Antibody Fv variants against bacterial ATP synthase subunit delta

An aspartate on a short acidic loop was the most distinctive residue of this site on bacterial ATP synthase subunit delta. Beside it lay a helical surface rich in leucine. All structures and binding outcomes described here were predicted by computer, and none was measured.

Target sequence: MIELSPLARPYAKAIFSAALDAGNHEIVAKDLALLSVLSQTQEVSRLIEDPELSKDKIAQTIIGLADGEVDKLANKMLELLADNKRLNLIEAINTSYQELLEQHNNTSSIVVNVANLPSEDNKNMIIEKLLSEHGEGSNIEFSEDPSIMGGLSIKIGDETLDLSIRGKVKKLVNQLNF

Starting Fv: VH: QVQLQESGPGLVKPSETLSLTCTVSGFSVDDYNGHWVRQAPGKGLEWLGVIGRLGLAFYNTPFTSRLTISVDTSKNQFSLKLSSVTAADTAVYYCARSGYYDLSHWGQGTLVTVSS VL: EIVLTQSPDFQSVTPKEKVTITCRASQSIDTKLHWYQQKPDQSPKLLIKHASTLQSGIPSRFSGSGSGTDFTLTINSLEAEDAATYYCQQKDIVLITFGQGTKLEIK

The predicted pose of the binder on its target:
Amino acid sequence: MIELSPLARPYAKAIFSAALDAGNHEIVAKDLALLSVLSQTQEVSRLIEDPELSKDKIAQTIIGLADGEVDKLANKMLELLADNKRLNLIEAINTSYQELLEQHNNTSSIVVNVANLPSEDNKNMIIEKLLSEHGEGSNIEFSEDPSIMGGLSIKIGDETLDLSIRGKVKKLVNQLNF
Amino acid sequence: QVQLQESGPGLVKPSETLSLTCTVSGFSVDDYNGHWVRQAPGKGLEWLGVIGRLGLAFYNTPFTSRLTISVDTSKNQFSLKLSSVTAADTAVYYCARSGYYDLSHWGQGTLVTVSS
Amino acid sequence: EIVLTQSPDFQSVTPKEKVTITCRASQSIDTKLHWYQQKPDQSPKLLIKHASTLQSGIPSRFSGSGSGTDFTLTINSLEAEDAATYYCQQKDIVLITFGQGTKLEIK
């Protein structure tokens, strides 16, 4: 399987930088998310993969579904992808852009993997501790993974804190009274 | 002048397919999204679906298994087919043209009654 | 799915009164809310788009306001011809939803 993230990253960086300079990086984020959802529908995906269709016409069709309510940078991105025959990258570009936006806003996406979901009281204690250490803007999710041998594993952005290592896991669990 | 006009049978039997056509003038179906909206007697508006360029269509979730919207660019028309109809599908059916996130132009509507 | 809830469902009003109709979205839709008027046995007619932009040919007594989740349609001196049902509408990606409607009648 060909990984698309390395191909998409340069487009995402270029568009994010241009959007910051224009002061519309949040608007462009919403537009890219919209285009990503559209590109993942079976109907649009089939058009993108059709070798007989003009890529420019496909790009114009996607823009038409948004009723022309996308920022000029998002529109320009679609034109460049069509010119380079890279319309299949739209989803990967959105993923990379959202990561860049998250880093810029200092917002952390925190996933707490546990063997068994804790009680609501224990969830709240873990949430409060994580927010105090990593910022009040953090989005915290709990995910159950029975393969974890007791305790929890915490992922922040692209980094995984190796809290499944015995010392760190035991320390956090003891502090939170798990 | 932008105009849309619905046409089709006013009476359809249960379990059959309801079929309507919207004929447009003053714009091309290839340039604007076309919509179908219905209104059961005494009830509110219900959006059914949209069709855009290249025949690309999207449907409201309850209708995805029964509804087909198609376009005929050469006739400047778009059409609706709703299969397996029941009395609950009795409504006035409107076609409409998209504006900018809104529905800017509407047909006059056509009543379709589903009855034995 | 974004749900639009209008209030009131029905209102009996006197000519020359100020009438206010509200529409509440289940989540933020910024200013992407549109208002329609439907008179008996007629198709809907676009009044206001994008929360506050009055459409050409619509009397200036109509106005709209709001953003986020709470939106208002105002008729600043009701005329008898304004007796109709009013709908709000939004579009989420490709999915269009309408409010349930607010019927205005003249006393």
């Amino acid at each position: 399987m060909i990984e698309l993230s390395p191909l998409a990253r340069p487009y995402a960086k270029a568009i994010f930088s241009a959007a910051l300079d224009a002061g519309n990086h949040e608007i462009v984020a919403k537009d890219l998310a919209l285009l990503s959802v559209l590109s993942q529908t079976q109907e649009v995906s089939r058009l993108i993969e059709d070798p007989e269709l003009s890529k420019d016409k496909i790009a114009q069709t996607i823009i038409g579904l948004a009723d022309g309510e996308v920022d000029k940078l998002a529109n320009k991105m679609l034109e460049l992808l069509a010119d380079n025959k890279r319309l299949n990258l739209i989803e990967a570009i959105n993923t990379s852009y959202q990561e860049l936006l998250e880093q810029h806003n200092n917002t952390s996406s925190i996933v707490v993997n546990v063997a068994n979901l804790p009680s609501e009281d224990n969830k709240n204690m873990i949430i409060e501790k994580l927010l105090s250490e990593h910022g009040e803007g953090s989005n915290i999710e709990f995910s159950e993974d029975p393969s974890i041998m007791g305790g929890l594993s915490i992922k922040i952005g692209d980094e995984t804190l190796d809290l499944s290592i015995r010392g760190k896991v035991k320390k956090l669990v003891n502090q939170l009274n798990f | 002048q932008v105009q849309l006009q619905e046409s089709g049978p006013g009476l359809v039997k249960p379990s059959e397919t309801l079929s309507l056509t919207c004929t447009v003038s003053g714009f091309s179906v290839d340039d604007y999204n076309g919509h179908w909206v219905r209104q059961a007697p005494g009830k509110g508006l219900e959006w059914l679906g949209v069709i855009g360029r290249l025949g690309l269509a999207f449907y409201n979730t309850p209708f995805t298994s029964r509804l087909t919207i198609s376009v005929d660019t050469s006739k400047n028309q778009f059409s609706l087919k709703l299969s397996s109809v029941t009395a609950a599908d009795t409504a006035v059916y409107y076609c409409a043209r998209s504006g900018y996130y809104d529905l800017s132009h509407w047909g006059q509507g056509t009543l379709v009654t589903v009855s034995s | 799915e974004i749900v639009l809830t209008q209030s009131p469902d029905f209102q009996s009003v006197t000519p020359k009164e100020k009438v206010t109709i509200t529409c509440r979205a289940s989540q933020s839709i910024d200013t992407k809310l549109h208002w329609y008027q439907q008179k008996p046995d007629q198709s809907p007619k676009l009044l206001i788009k994008h929360a506050s932009t009055l459409q050409s040919g619509i009397p200036s007594r109509f106005s709209g306001s709001g953003s986020g989740t709470d939106f208002t349609l105002t008729i600043n001196s009701l005329e008898a011809e304004d007796a109709a049902t009013y709908y709000c509408q939004q579009k989420d990606i490709v999915l269009i939803t309408f409010g349930q409607g607010t019927k205005l009648e003249i006393k």

Binder residues carry H: or L: for the heavy or light chain, and target residues have no prefix. Numbering is sequential along each chain, not by an antibody scheme.

In the starting complex, the aspartate, D67, formed hydrogen bonds with H:N33 and the H:Y101 backbone, and a salt bridge with L:K91. CDR-H2 covered the surface around T61 and L65, L:I93 rested on L34, V37 and L38, and L:D30 paired with K30.

1. H:Y101G appeared to leave predicted affinity far higher than at the start. The CDR-H3 tyrosine had lain against D67 and E69, which glycine only grazed. However, L:K91 gained a salt bridge to E69 and L:V94 reached L65, suggesting that removing the ring let CDR-L3 settle closer. This mutant became the current lead.

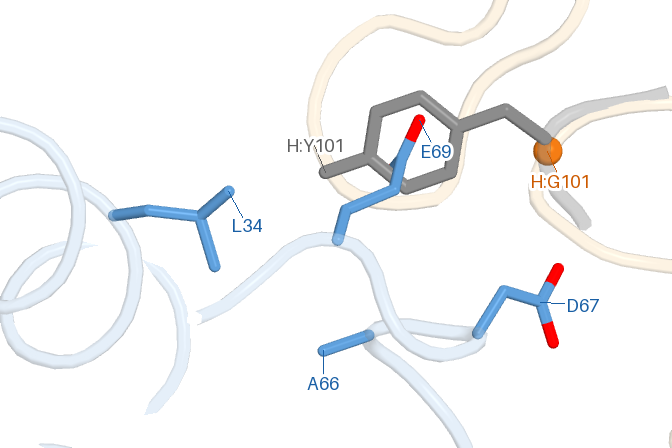
H:Y101G near A66, D67 and E69, with the old side chain gray, the new one orange and target residues blue. Each close-up shows one of several predicted models, with close polar atoms joined by dashes; the text goes by what most predictions agree on, which may be fewer bonds.

2. When H:Y100H was modeled, the stability of the complex was essentially unaffected. Tyrosine had only brushed D67 and G68, and histidine skimmed these and E69. Neither ring seemed to contribute much, and the current lead was kept.

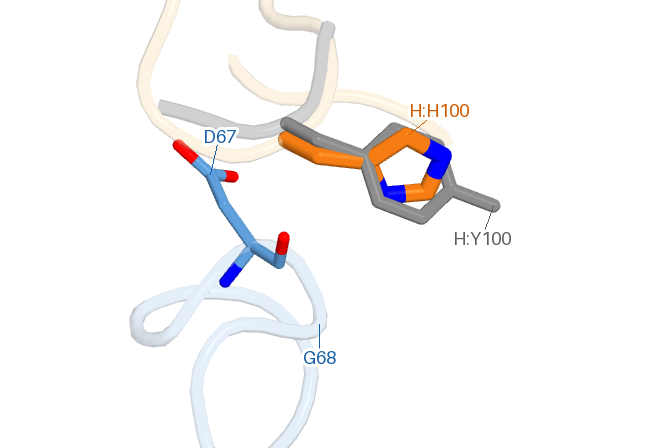
H:Y100H beside target D67 and G68.

3. For the binder carrying H:R53Y/H:L56N, predicted association was strongly disfavored relative to the current lead. H:R53 had rested on T61, and H:L56 on E43, L47, T61 and L65. The mutant could not be placed reliably. Polar asparagine may have suited that largely nonpolar patch poorly, but neither substitution was tested alone.

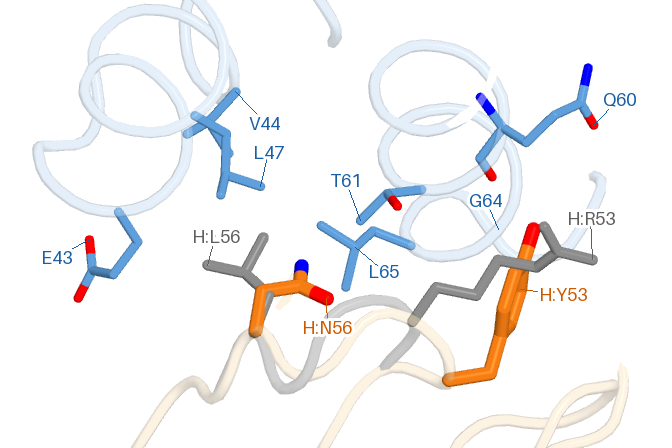
H:R53Y/H:L56N laid onto the earlier pose, near target L47, Q60, T61 and L65.

4. H:L56K/L:K91Y likely disfavored complex formation by a wide margin, and no dependable binding geometry emerged. The pair put a charge where leucine had met L47 and L65. It also removed the lysine that had bonded to the L65 backbone and paired with D67 and E69. Either change could have been costly.

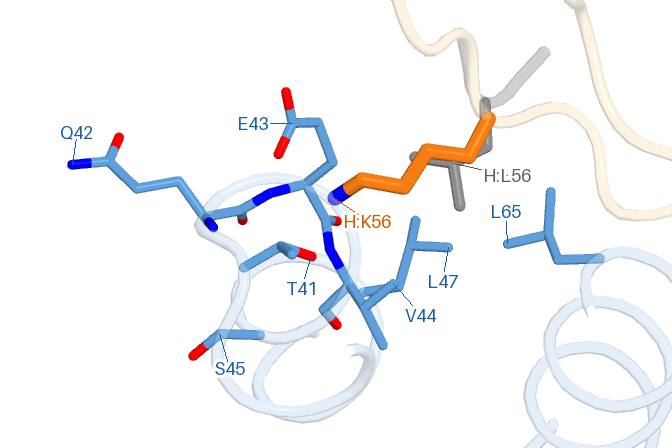
H:L56K laid onto the earlier pose, near target E43, L47 and L65.

5. L:K91F alone seemed to leave predicted affinity far lower. The mutant's placement was uncertain, but phenylalanine could supply neither lysine's hydrogen bond to L65 nor its salt bridges to D67 and E69. The acidic loop apparently called for a positive partner here.

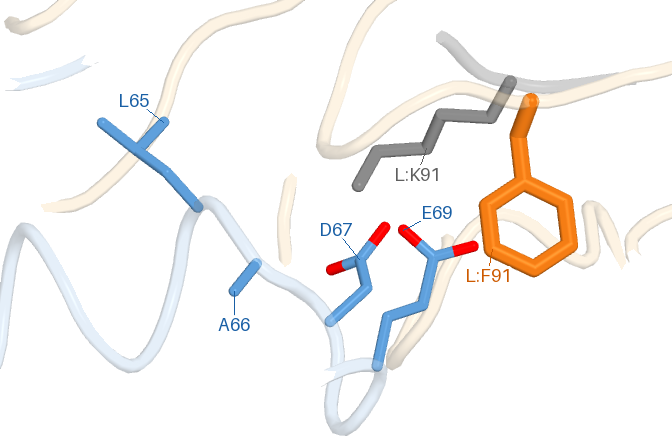
L:K91F laid onto the earlier pose, near target L65, D67 and E69.

6. When H:L54E/H:G101R was modeled, the complex was greatly destabilized and had no convincing arrangement. H:L54 had leaned on K57, while H:G101 had hardly met D67 and E69. Both new charges looked complementary to those neighbors, so lost nonpolar contact or renewed bulk at H:101 may have outweighed any attraction.

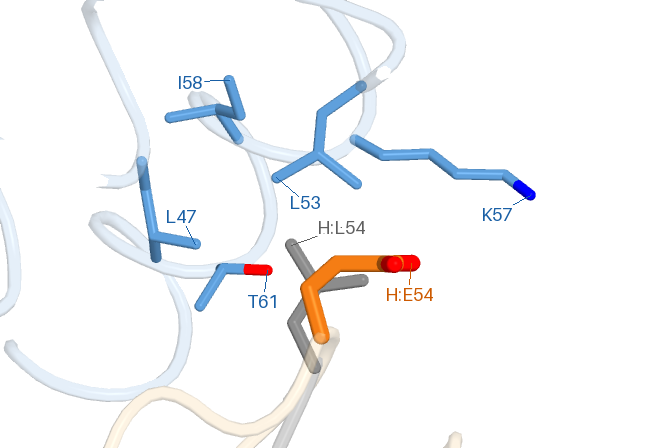
H:L54E near target L47, K57 and T61.

7. With H:D102A, predicted association was favored over the current lead. Neither residue kept a steady contact with the target, but H:S98 gained a hydrogen bond to D67, and H:Y100 bonded to D67 backbone to backbone and settled against G68. L:V94 lost L65. Removing a negative charge may have eased the approach of CDR-H3 to the acidic loop. The substitution was carried forward.

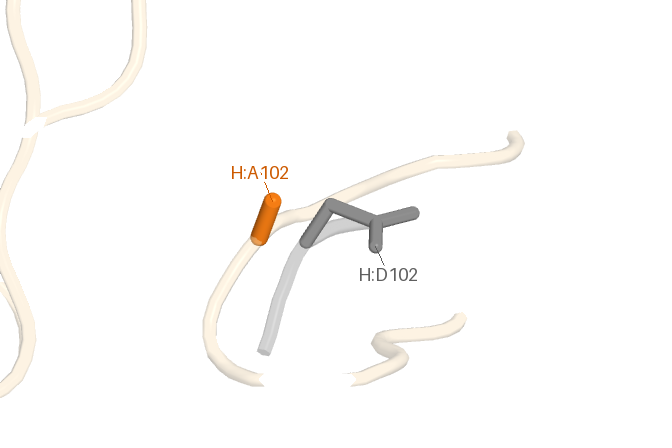
H:D102A, with no target residue close enough to be drawn.

8. H:R53V likely disfavored complex formation strongly. Arginine had by now stretched along Q60 and T61, whereas valine reached only T61, and H:L56 lost contact with L65. A short, branched side chain probably covered this helix less well.

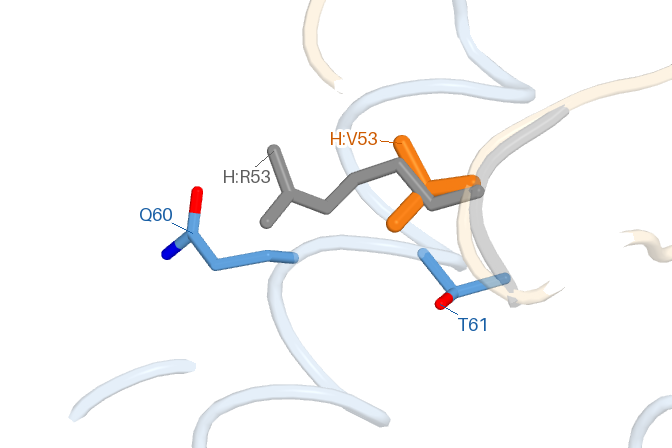
H:R53V beside target Q60 and T61.

9. H:N33P/H:F58Y appeared to leave predicted affinity far lower, with no trustworthy placement on the target. Proline could not donate the hydrogen bond that H:N33 had made to the G64 backbone. Tyrosine added a hydroxyl to a ring seated against T41, E43 and L65. Their separate effects remained unresolved.

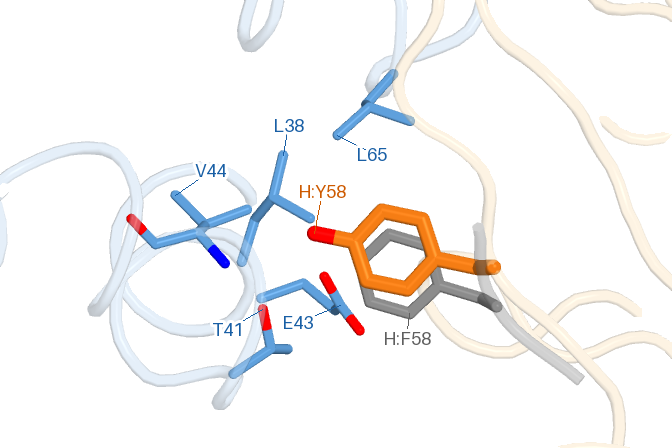
H:F58Y among target L38, T41, E43 and L65.

10. When L:K91R was modeled, the complex was about as stable as before. Arginine kept the E69 salt bridge and the bond to the L65 backbone, and added one to the A66 backbone. The H:Y100 backbone also gained a bond to D67. Either cation apparently served, but the extra bonds brought no clear gain, and the current lead kept lysine.

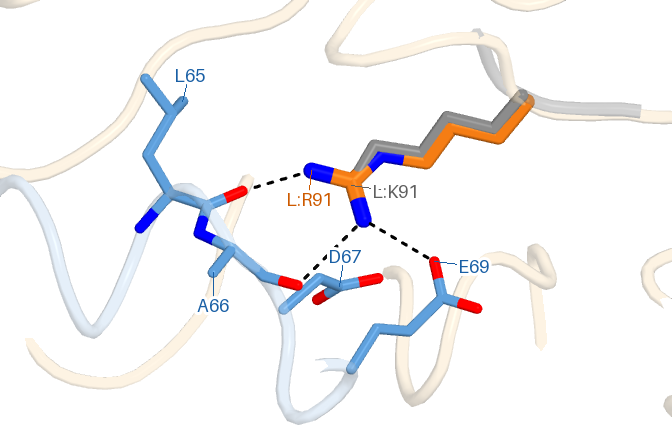
L:K91R near target L65, A66, D67 and E69.

11. For the binder carrying H:R53L/L:I93P, predicted association was disfavored relative to the current lead. Leucine still met Q60 and T61, proline still met L34, V37 and L38, and L:V94 regained L65. The contacts did not explain the decline.

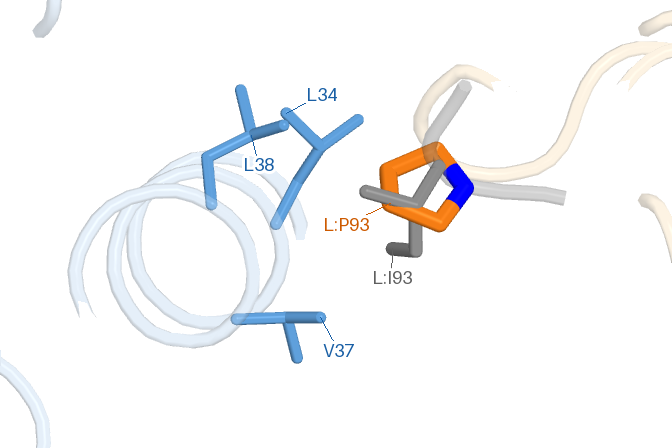
L:I93P beside target L34, V37 and L38.

12. H:G52P likely disfavored complex formation. Glycine had made no lasting contact, while proline pressed against T61, G64 and L65. H:R53 lost Q60 and T61, H:L54 traded K57 for Q60, H:L56 reached K57, and H:N33 leaned on G64. The added contacts seemed to come at the cost of displacing CDR-H2.

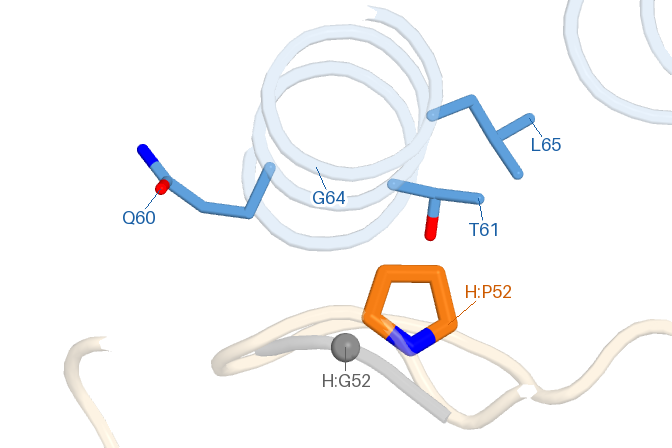
H:G52P near target T61, G64 and L65, with the old binder laid onto the new pose.

13. H:G52Y seemed to leave predicted affinity far lower, and the binding orientation was uncertain. A large ring probably had no room where glycine had faced G64 and L65.

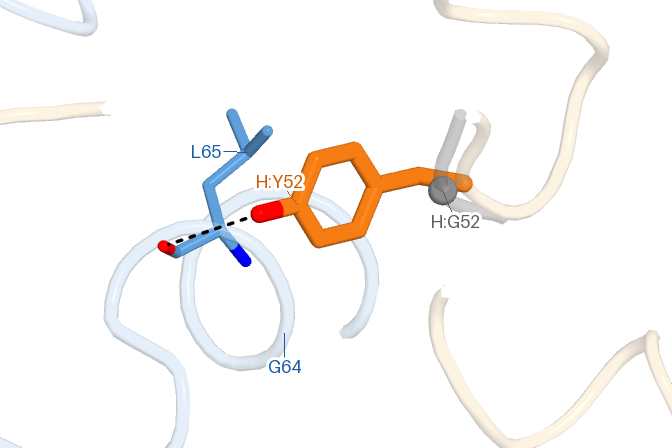
H:G52Y beside target G64 and L65.

14. When H:L56V/H:Y100L was modeled, the complex was stabilized. Valine kept L47 and T61 but gave up E43 and L65. H:L100 retained tyrosine's contacts with G68 and the D67 backbone, and its own backbone gained a further bond to D67. H:F58 reached L38, while L:K91 lost its bond to L65. Smaller side chains may have let the loops seat better, though neither could be credited alone. Both entered the current lead.

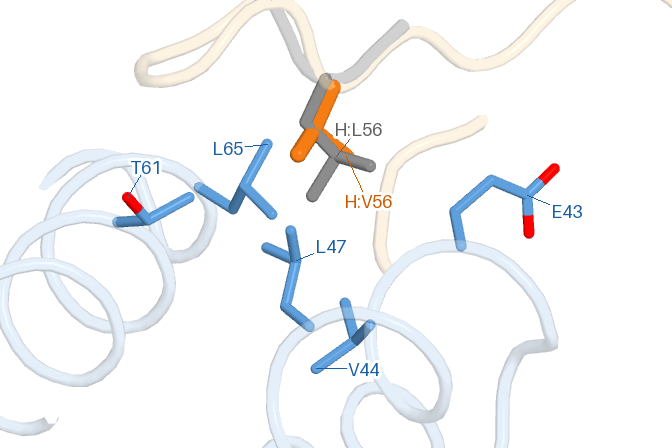
H:L56V among target E43, L47, T61 and L65.

15. With H:G52L/H:G101T, predicted association was strongly disfavored relative to the new current lead. Leucine lay against T61, G64 and L65, where glycine had only grazed L65. Threonine lost the backbone bond that H:G101 had made to D67, and the H:S98 bond and the backbone-to-backbone bond of H:L100 went too. H:L54 reached I58 and L:K91 regained L65, but bulk at either glycine may have pried CDR-H3 away from D67.

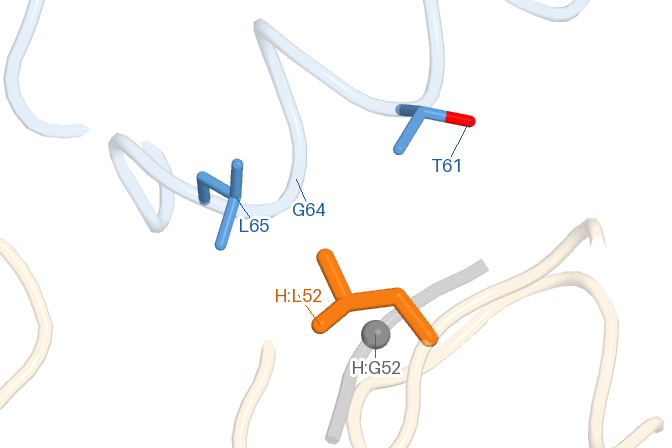
H:G52L beside target T61, G64 and L65.

16. H:N33H likely disfavored complex formation severely. Histidine kept the hydrogen bond to the G64 backbone and added packing against G64 and L65. H:L54 reached I58, and L:K91 bonded to the L65 backbone. These contacts did not account for the loss, although the ring may have crowded the helix end.

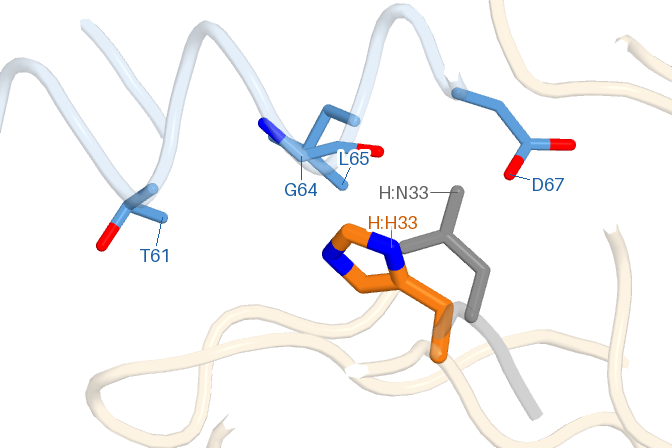
H:N33H near target G64, L65 and D67.

17. H:F58Y/L:V94F appeared to leave predicted affinity far lower. Tyrosine kept L38 and gained V37 but left T41, E43 and L65. Where L:V94 had only brushed L38 and L65, phenylalanine spread over these and L34, L35 and A66. H:N33 and H:V50 picked up L65, but H:R53 lost Q60, H:V56 lost L47, and H:L100 lost its bond to the D67 backbone. The added bulk may have shifted the whole interface.

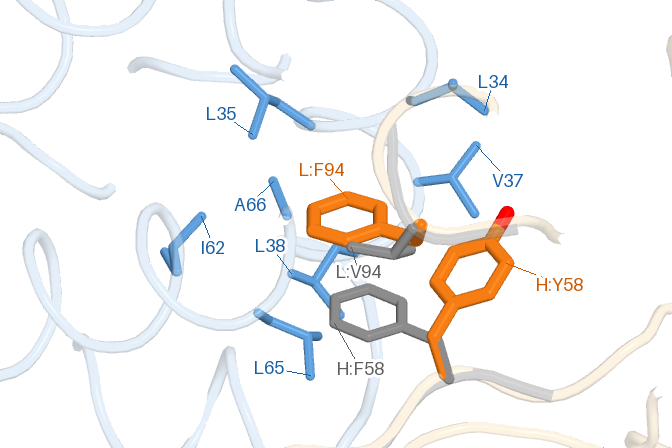
H:F58Y/L:V94F near target L34, V37, L38 and L65, with the old binder laid onto the new pose.

The best design overall was mutant 14, carrying H:L56V/H:Y100L/H:Y101G/H:D102A relative to the start. Its predicted binding was far better than the starting Fv's, and its interface was modeled with confidence.

Final Fv: VH: QVQLQESGPGLVKPSETLSLTCTVSGFSVDDYNGHWVRQAPGKGLEWLGVIGRLGVAFYNTPFTSRLTISVDTSKNQFSLKLSSVTAADTAVYYCARSGLGALSHWGQGTLVTVSS VL: EIVLTQSPDFQSVTPKEKVTITCRASQSIDTKLHWYQQKPDQSPKLLIKHASTLQSGIPSRFSGSGSGTDFTLTINSLEAEDAATYYCQQKDIVLITFGQGTKLEIK

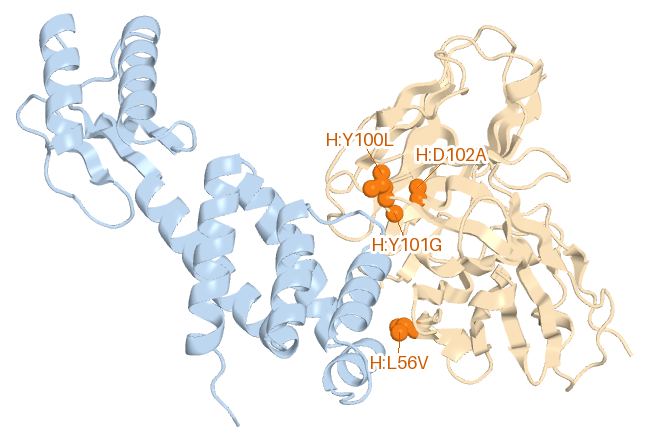
The final complex, with the target pale blue, the binder pale orange and side chains that differ from the start as orange spheres.

At the acidic loop, the predictions favored a trimmed CDR-H3, with glycine at H:101 and alanine over aspartate at H:102. D67 was held by H:S98 and the backbones of H:L100 and H:G101. A lysine or arginine at L:91 paired with E69, and a compact asparagine at H:33 bonded to the G64 backbone.

On the helices, they favored a long arginine at H:53 across Q60 and T61. Nonpolar H:L54, H:V56, H:F58 and L:I93 covered the leucine-rich surface, and L:D30, never varied, paired with K30. The predictions argued against enlarging H:G52 or H:N33, restoring bulk at H:101, or placing an aromatic ring at L:91. Polar residues at H:56 and tyrosine at H:58 also fared badly, though only paired substitutions tested them. Leaving the loops room to approach the target generally served better than adding contacts through larger side chains.